Biochemist: The target is coenzyme PQQ synthesis protein D (PqqD) from Actinomycetes.

Target sequence: MPDLARLDPAFPPVRPSRHVRATVTDDGAMLLDLRGRGRWYALPASGARWWRHLAAGATADQAAEAVAAHYRIDPTRVRADIQAMVADLLSRGLLEIVGRKRRRWWPW

Starting nanobody: QLQLVESGGGLVQAGGSLRLSCTASGSIHQAGWFRQGPGKEREFVAYIMRSKGSTYYADSVKGRFTISRDNAKNTLYLQMNSLKSEDTAVYYCAAMDPGRFLDGVWGKGTRVTVSS

A model of the two together, with the target as the first chain:
């Protein structure tokens, strides 16, 4: 079903999680997750630049475009790499979906 | 795999100095120091980037603390001058494990107590 892939929505609306403290530089970023025992994570320079734009209020898509423009690389390639990174950061709780309500019920 | 051992903590009077060391069991890429004071959340103190050697500091320690490394000894240092009571904390060395993407590792910590 190749036509369904072209209809995929844009990046979900995401923002940095409130329990993350970020130190962002041109060389990379360090993300400290304040929950639990305090794990930390590193982003490479391109991911750090993406994070900086996101934290300043850009959408994930706008941040990806800014990274592509800065490094003068194919936006399609940047979007694919960023989608994988966003999925990973969401799974670790370092990003959260904007406007997502707390679930009022669980199937459990 | 990558192990980090801090040393150099202790009791010091306000205005004094201490030098912390962190010896790694292998090469480190990005590395730095975090600290956790009594009843406080763990916070960033300083780190150094592998490729350019650029250093970064929390505002609360700028001008007083200096991070450095000796790559031949796989050792990270934190020189702490003009110590204040609010610097009292357990100091943790943090480094990237070369075999683990995104995930950093911690040392066990070394306690620094600054008396007034």
């Amino acid at each position: 079903m190749p036509d369904l892939a072209r209809l995929d929505p844009a990046f979900p609306p995401v923002r940095p999680s409130r329990h993350v403290r970020a130190t962002v530089t041109d060389d990379g970023a360090m993300l400290l997750d304040l929950r639990g025992r305090g794990r930390w994570y590193a982003l490479p320079a391109s991911g750090a630049r993406w994070w900086r734009h996101l934290a300043a209020g850009a959408t994930a898509d706008q941040a990806a475009e800014a990274v592509a423009a800065h490094y003068r690389i194919d936006p399609t390639r940047v979007r694919a790499d960023i989608q994988a990174m966003v999925a990973d950061l969401l799974s670790r709780g370092l990003l959260e979906i904007v406007g997502r309500k707390r679930r009022r019920w669980w199937p459990w | 795999q990558l192990q980090l051992v801090e040393s150099g903590g202790g009791l010091v009077q306000a205005g004094g100095s201490l030098r912390l060391s962190c010896t790694a069991s292998g090469s480190i890429h990005q590395a730095g120091w975090f600290r956790q004071g009594p009843g406080k959340e763990r916070e960033f103190v300083a780190y150094i980037m592998r490729s350019k050697g650029s250093t970064y500091y929390a505002d609360s320690v700028k001008g007083r603390f200096t991070i450095s490394r000796d790559n031949a000894k796989n050792t990270l240092y934190l020189q702490m001058n003009s110590l204040k009571s609010e610097d009292t904390a357990v100091y943790y060395c943090a480094a990237m494990d070369p075999g683990r993407f995104l995930d950093g590792v911690w040392g066990k910590g070394t306690r620094v107590t600054v008396s007034s």

Structural biologist: All structures and outcomes here are predictions, so real binding may differ.

Biochemist: Numbering sequentially along each chain, the first nanobody mutant has p.Met49Asn and p.Ala94Met. Met49 rests against the target's Asp27, and Ala94 against its Trp40. What happens?

Structural biologist: The modelled interaction gets weaker, with no reliable pose to inspect. Methionine may be too bulky beside Trp40, but the swaps are not separated.

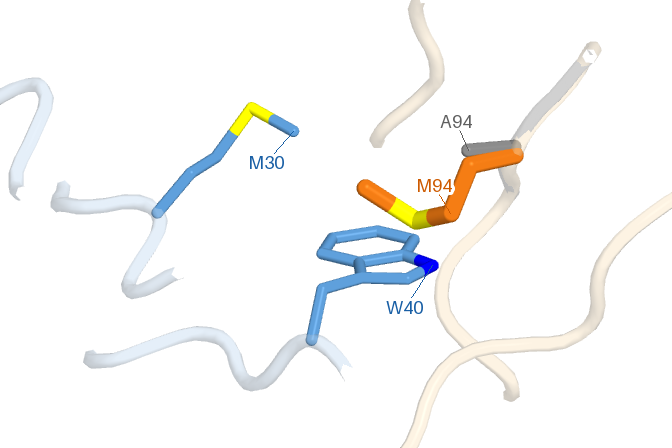
Binder p.Ala94Met overlaid on the earlier pose, with the old side chain gray, the new one orange, and target Met30 and Trp40 blue. Dashes in these pictures mark polar contacts in a single prediction; the discussion ignores those that don't recur across predictions.

Biochemist: What about p.Tyr56Ala with p.Gly104Tyr? Tyr56 touches target Thr25, and Gly104 shares a backbone hydrogen bond with target Trp40.

Structural biologist: That weakens the modelled interaction, and the binder's placement is uncertain. Tyrosine may obstruct the close backbone approach that glycine allows.

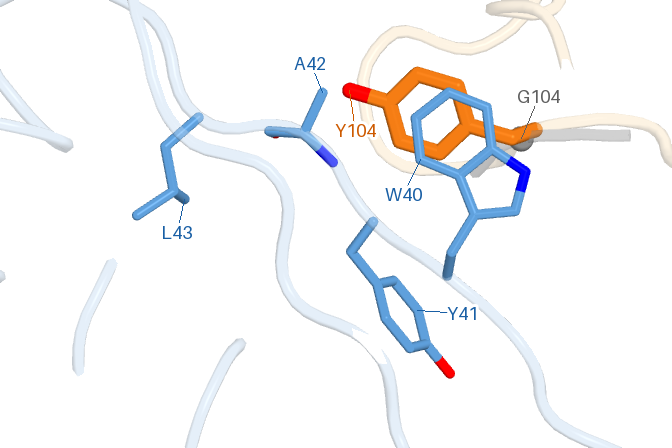
Binder p.Gly104Tyr overlaid on the earlier pose, near target Trp40, Tyr41, Ala42 and Leu43.

Biochemist: Take p.Ala94Glu and p.Asp103Gln. Ala94 meets target Trp40, while Asp103 forms a salt bridge with target Arg92.

Structural biologist: The predicted interaction is weaker, and no dependable pose emerges. Plausibly, a charge fits poorly against the indole ring, while neutral glutamine cannot keep the salt bridge.

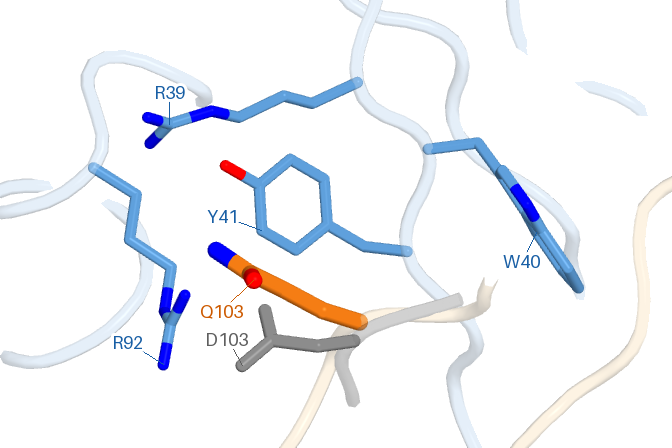
Binder p.Asp103Gln on the earlier pose, with target Arg39, Trp40, Tyr41 and Arg92.

Biochemist: And p.Tyr47Asp with p.Ser54Ile? Tyr47 lies against target Met30, and Ser54 grazes target Asp27.

Structural biologist: This mutant has a weaker modelled interaction than the incumbent. Its contacts are uncertain, but aspartate seems a poor substitute for a ring against nonpolar methionine.

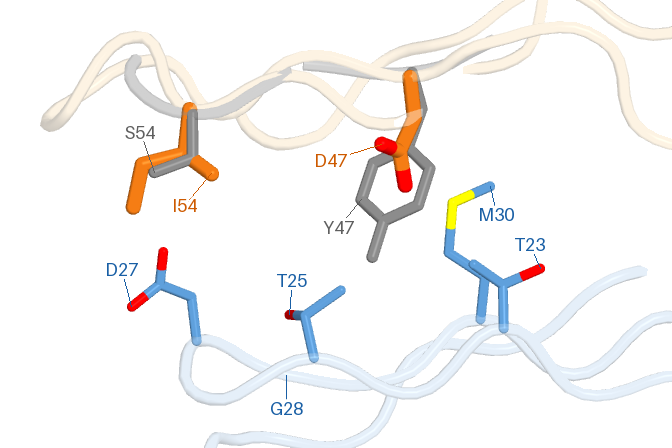
Binder p.Tyr47Asp and p.Ser54Ile on the earlier pose, near target Thr25, Asp27 and Met30.

Biochemist: How do p.Ala95Leu and p.Asp103Tyr fare? Ala95 only brushes target Trp40, and Asp103 pairs with target Arg92.

Structural biologist: They weaken the predicted interaction, leaving no trustworthy pose. Losing the negative charge is one possible cause, and added bulk at 95 is another.

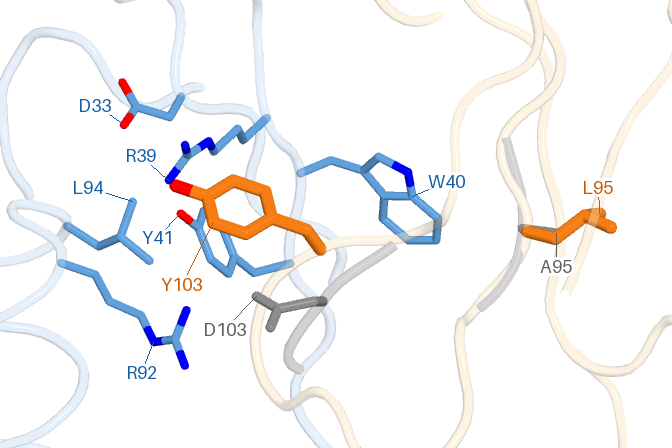
Binder p.Ala95Leu and p.Asp103Tyr on the earlier pose, near target Arg39, Trp40, Tyr41 and Arg92.

Biochemist: Next come p.Ala95Pro and p.Gly104Arg, changing the light contact and a backbone bond with target Trp40.

Structural biologist: The modelled interaction weakens. Without a clear pose, I can only suggest that proline distorts the binder's backbone or arginine crowds the target's.

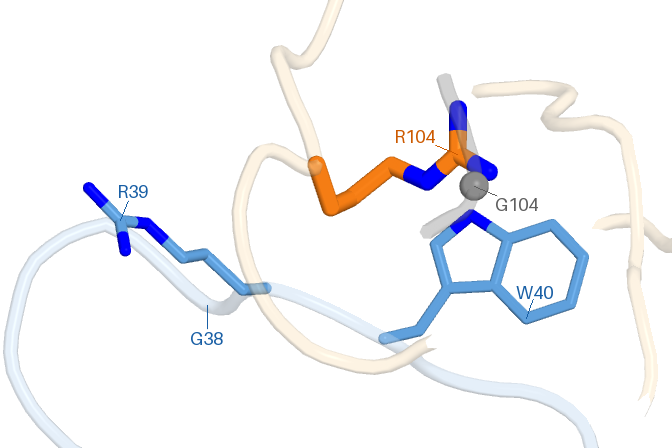
Binder p.Gly104Arg on the earlier pose, beside target Gly38, Arg39 and Trp40.

Biochemist: What of p.Ala94Leu with p.Val105Ile? Ala94 touches target Trp40, and Val105 hydrogen-bonds to it through the binder's backbone.

Structural biologist: Again the predicted interaction is weaker, with the pose unresolved. Three larger residues at 94 now accompany losses, suggesting limited room, although each comes with another swap.

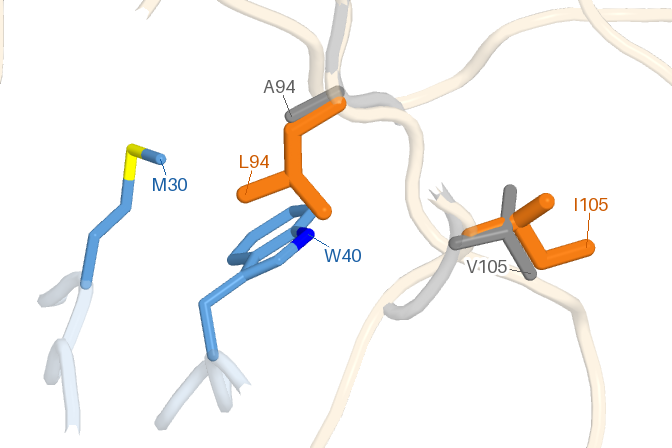
Binder p.Ala94Leu and p.Val105Ile on the earlier pose, with target Met30 and Trp40.

Biochemist: Consider p.Met49Asn with p.Asp103Glu. Met49 contacts target Asp27, and Asp103 bridges to target Arg92.

Structural biologist: The modelled interaction gets much stronger, and this mutant becomes the incumbent. Asn49 still touches Asp27. Glu103 forms salt bridges with target Arg39 and Arg92 and leans on target Tyr41. Its extra methylene probably lets the charge reach both arginines, though Asn49 may share the credit.

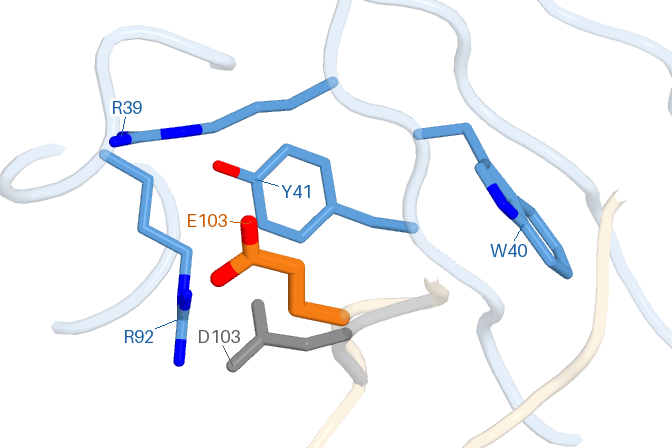
Binder p.Asp103Glu with target Arg39, Trp40, Tyr41 and Arg92.

Biochemist: On that background, what do p.Ser54Phe and p.Tyr56Ala do? Both old residues hydrogen-bond to target Asp27, and Tyr56 also sits against it and target Thr25.

Structural biologist: The modelled interaction is about unchanged, so the incumbent stays. Phe54 covers Thr25 and Asp27, while Ala56 hardly reaches Thr25. Binder Gln30 gains a hydrogen bond to the backbone of target Leu43, and binder Tyr47 gains one to Asp27. Gains and losses may cancel.

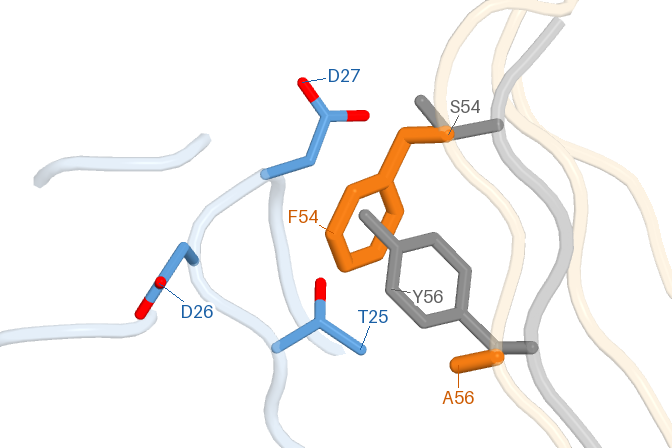
Binder p.Ser54Phe and p.Tyr56Ala with target Thr25, Asp26 and Asp27.

Biochemist: Then p.Asn49Lys and p.Glu103Tyr? Asn49 touches target Asp27, and Glu103 engages target Arg39, Arg92 and Tyr41.

Structural biologist: A much weaker modelled interaction results, without a credible pose. Lysine might seem suited to Asp27, but any benefit is perhaps outweighed by losing both salt bridges at 103.

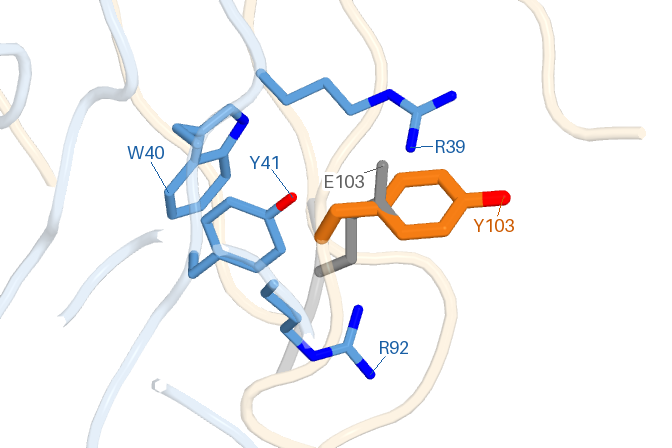
Binder p.Glu103Tyr with target Arg39, Trp40, Tyr41 and Arg92.

Biochemist: How about p.Tyr47Ile and p.Ala95Trp? Tyr47 rests on target Met30, and Ala95 skims target Trp40.

Structural biologist: The predicted interaction comes out weaker. Ile47 contacts target Thr23 and Met30, while Trp95 still only skims Trp40. Binder Leu102 picks up target Leu43, but binder Phe44 loses Met30 and binder Tyr56 loses target Asp27. Those indirect losses may explain the decline.

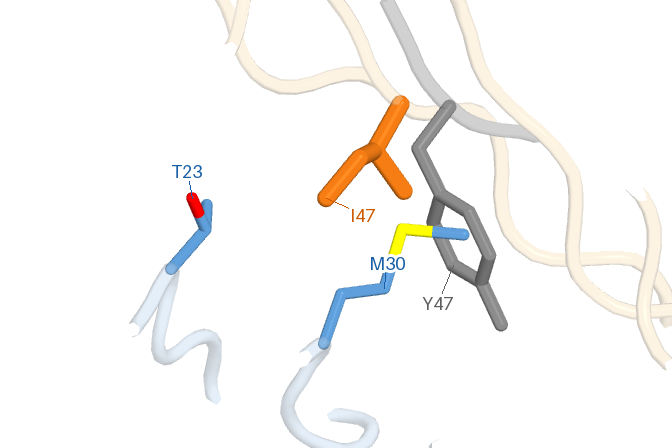
Binder p.Tyr47Ile with target Thr23 and Met30.

Biochemist: Suppose p.Glu103Tyr comes with p.Gly104Val. The old residues supply the bridges to the target's arginines and a backbone bond to its Trp40.

Structural biologist: The modelled interaction weakens sharply, and the new contacts cannot be trusted. This pair probably removes charge pairing and crowds the adjacent backbone at once.

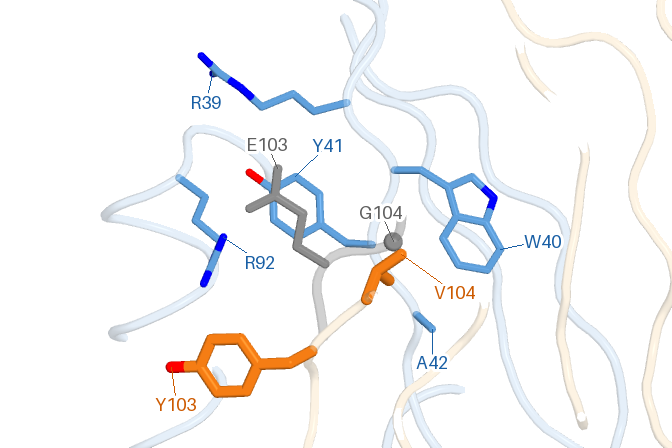
Binder p.Glu103Tyr and p.Gly104Val with target Arg39, Trp40, Tyr41 and Arg92.

Biochemist: And p.Asn49Lys with p.Gly104Met, where Asn49 meets target Asp27 and Gly104 bonds to target Trp40?

Structural biologist: Far weaker, in the model, with no settled pose. Glu103 remains, so its charge is apparently not enough. Either new side chain could be too large.

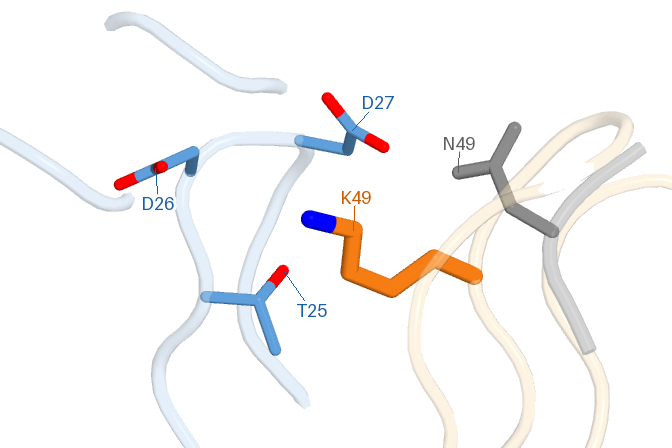
Binder p.Asn49Lys with target Thr25, Asp26 and Asp27.

Biochemist: What follows from p.Ala95Val and p.Gly104Ile? Ala95 grazes target Trp40, and Gly104 pairs with its backbone.

Structural biologist: The predicted interaction becomes much weaker, and the pose is unreliable. Every replacement of Gly104 accompanies a loss, suggesting that its small size or flexibility matters, though none occurs alone.

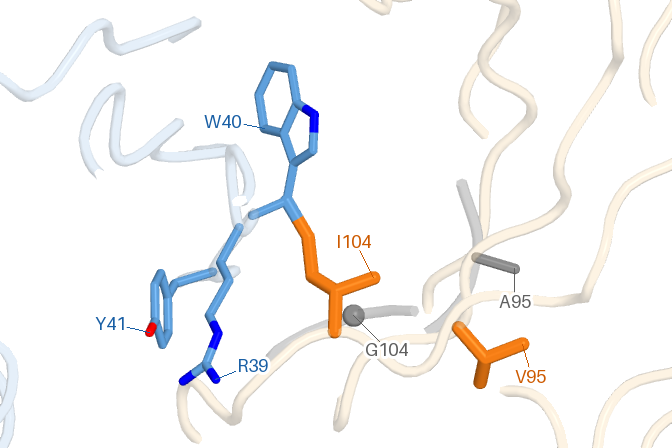
Binder p.Ala95Val and p.Gly104Ile with target Arg39, Trp40 and Tyr41.

Biochemist: Now p.His29Asp and p.Leu102Ser. His29 has no consistent target contact, and Leu102 shares a backbone hydrogen bond with target Ala42.

Structural biologist: Together they strengthen the modelled interaction, and both join the incumbent. Asp29 has no stable contact either, and Ser102 only brushes target Trp40, Tyr41 and Ala42. The contacts do not explain this gain.

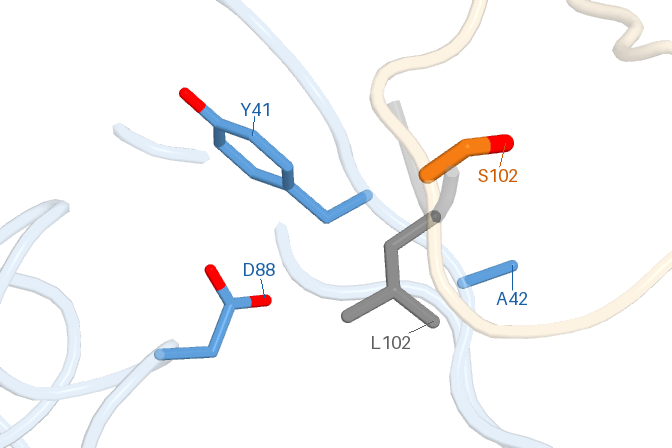
Binder p.Leu102Ser with target Tyr41, Ala42 and Asp88.

Biochemist: What about p.Met96Thr with p.Gly99Leu? Met96 lies against target Trp40 and Ala42, while Gly99 makes no lasting target contact.

Structural biologist: The modelled interaction grows much stronger, and both swaps are kept. Thr96 retains the Trp40 contact, and Leu99 finds no steady partner. Binder Gln30 gains a hydrogen bond to the backbone of target Leu43, while binder Tyr47 and Asn49 settle against target Thr25 and Asp27, respectively. A smaller residue at 96 or a less flexible loop at 99 might seat the binder better.

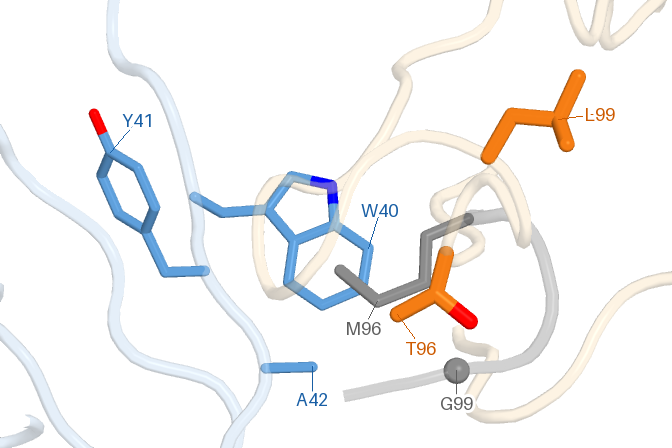
Binder p.Met96Thr and p.Gly99Leu with target Trp40, Tyr41 and Ala42.

Biochemist: Which design comes out best overall?

Structural biologist: That mutant, with a predicted interaction far stronger than the start. It carries p.His29Asp, p.Met49Asn, p.Met96Thr, p.Gly99Leu, p.Leu102Ser and p.Asp103Glu.

Final sequence: QLQLVESGGGLVQAGGSLRLSCTASGSIDQAGWFRQGPGKEREFVAYINRSKGSTYYADSVKGRFTISRDNAKNTLYLQMNSLKSEDTAVYYCAATDPLRFSEGVWGKGTRVTVSS

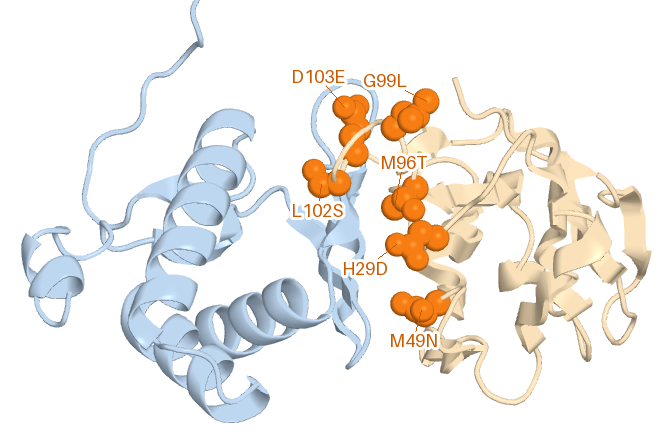
The final complex, with the target pale blue, the binder pale orange and the changed side chains as orange spheres.

Biochemist: So what does this target want from a binder?

Structural biologist: The predictions favor a close fit around target Trp40, using binder Ala94, Thr96 and Trp106. In the final model, the backbones of binder Gly104 and Val105 hydrogen-bond to Trp40, and binder Ser102 restores the backbone bond to target Ala42. They also favor glutamate at binder 103, which ends up bridging to target Arg39 and touching target Tyr41. Binder Glu41 supplies another salt bridge, to target Arg21.

Elsewhere, the binder's aromatic Phe34, Phe44, Tyr47 and Tyr56 cover the target's strand residues Thr23, Thr25, Met30 and Leu32, while its small, polar Asn49 and Ser54 hydrogen-bond to target Asp27.

The predictions disfavor enlarging binder positions 94, 95 or 104, removing the charge at 103 or the ring at 47, and placing lysine at 49. Since all swaps come in pairs, each single-position preference remains an inference.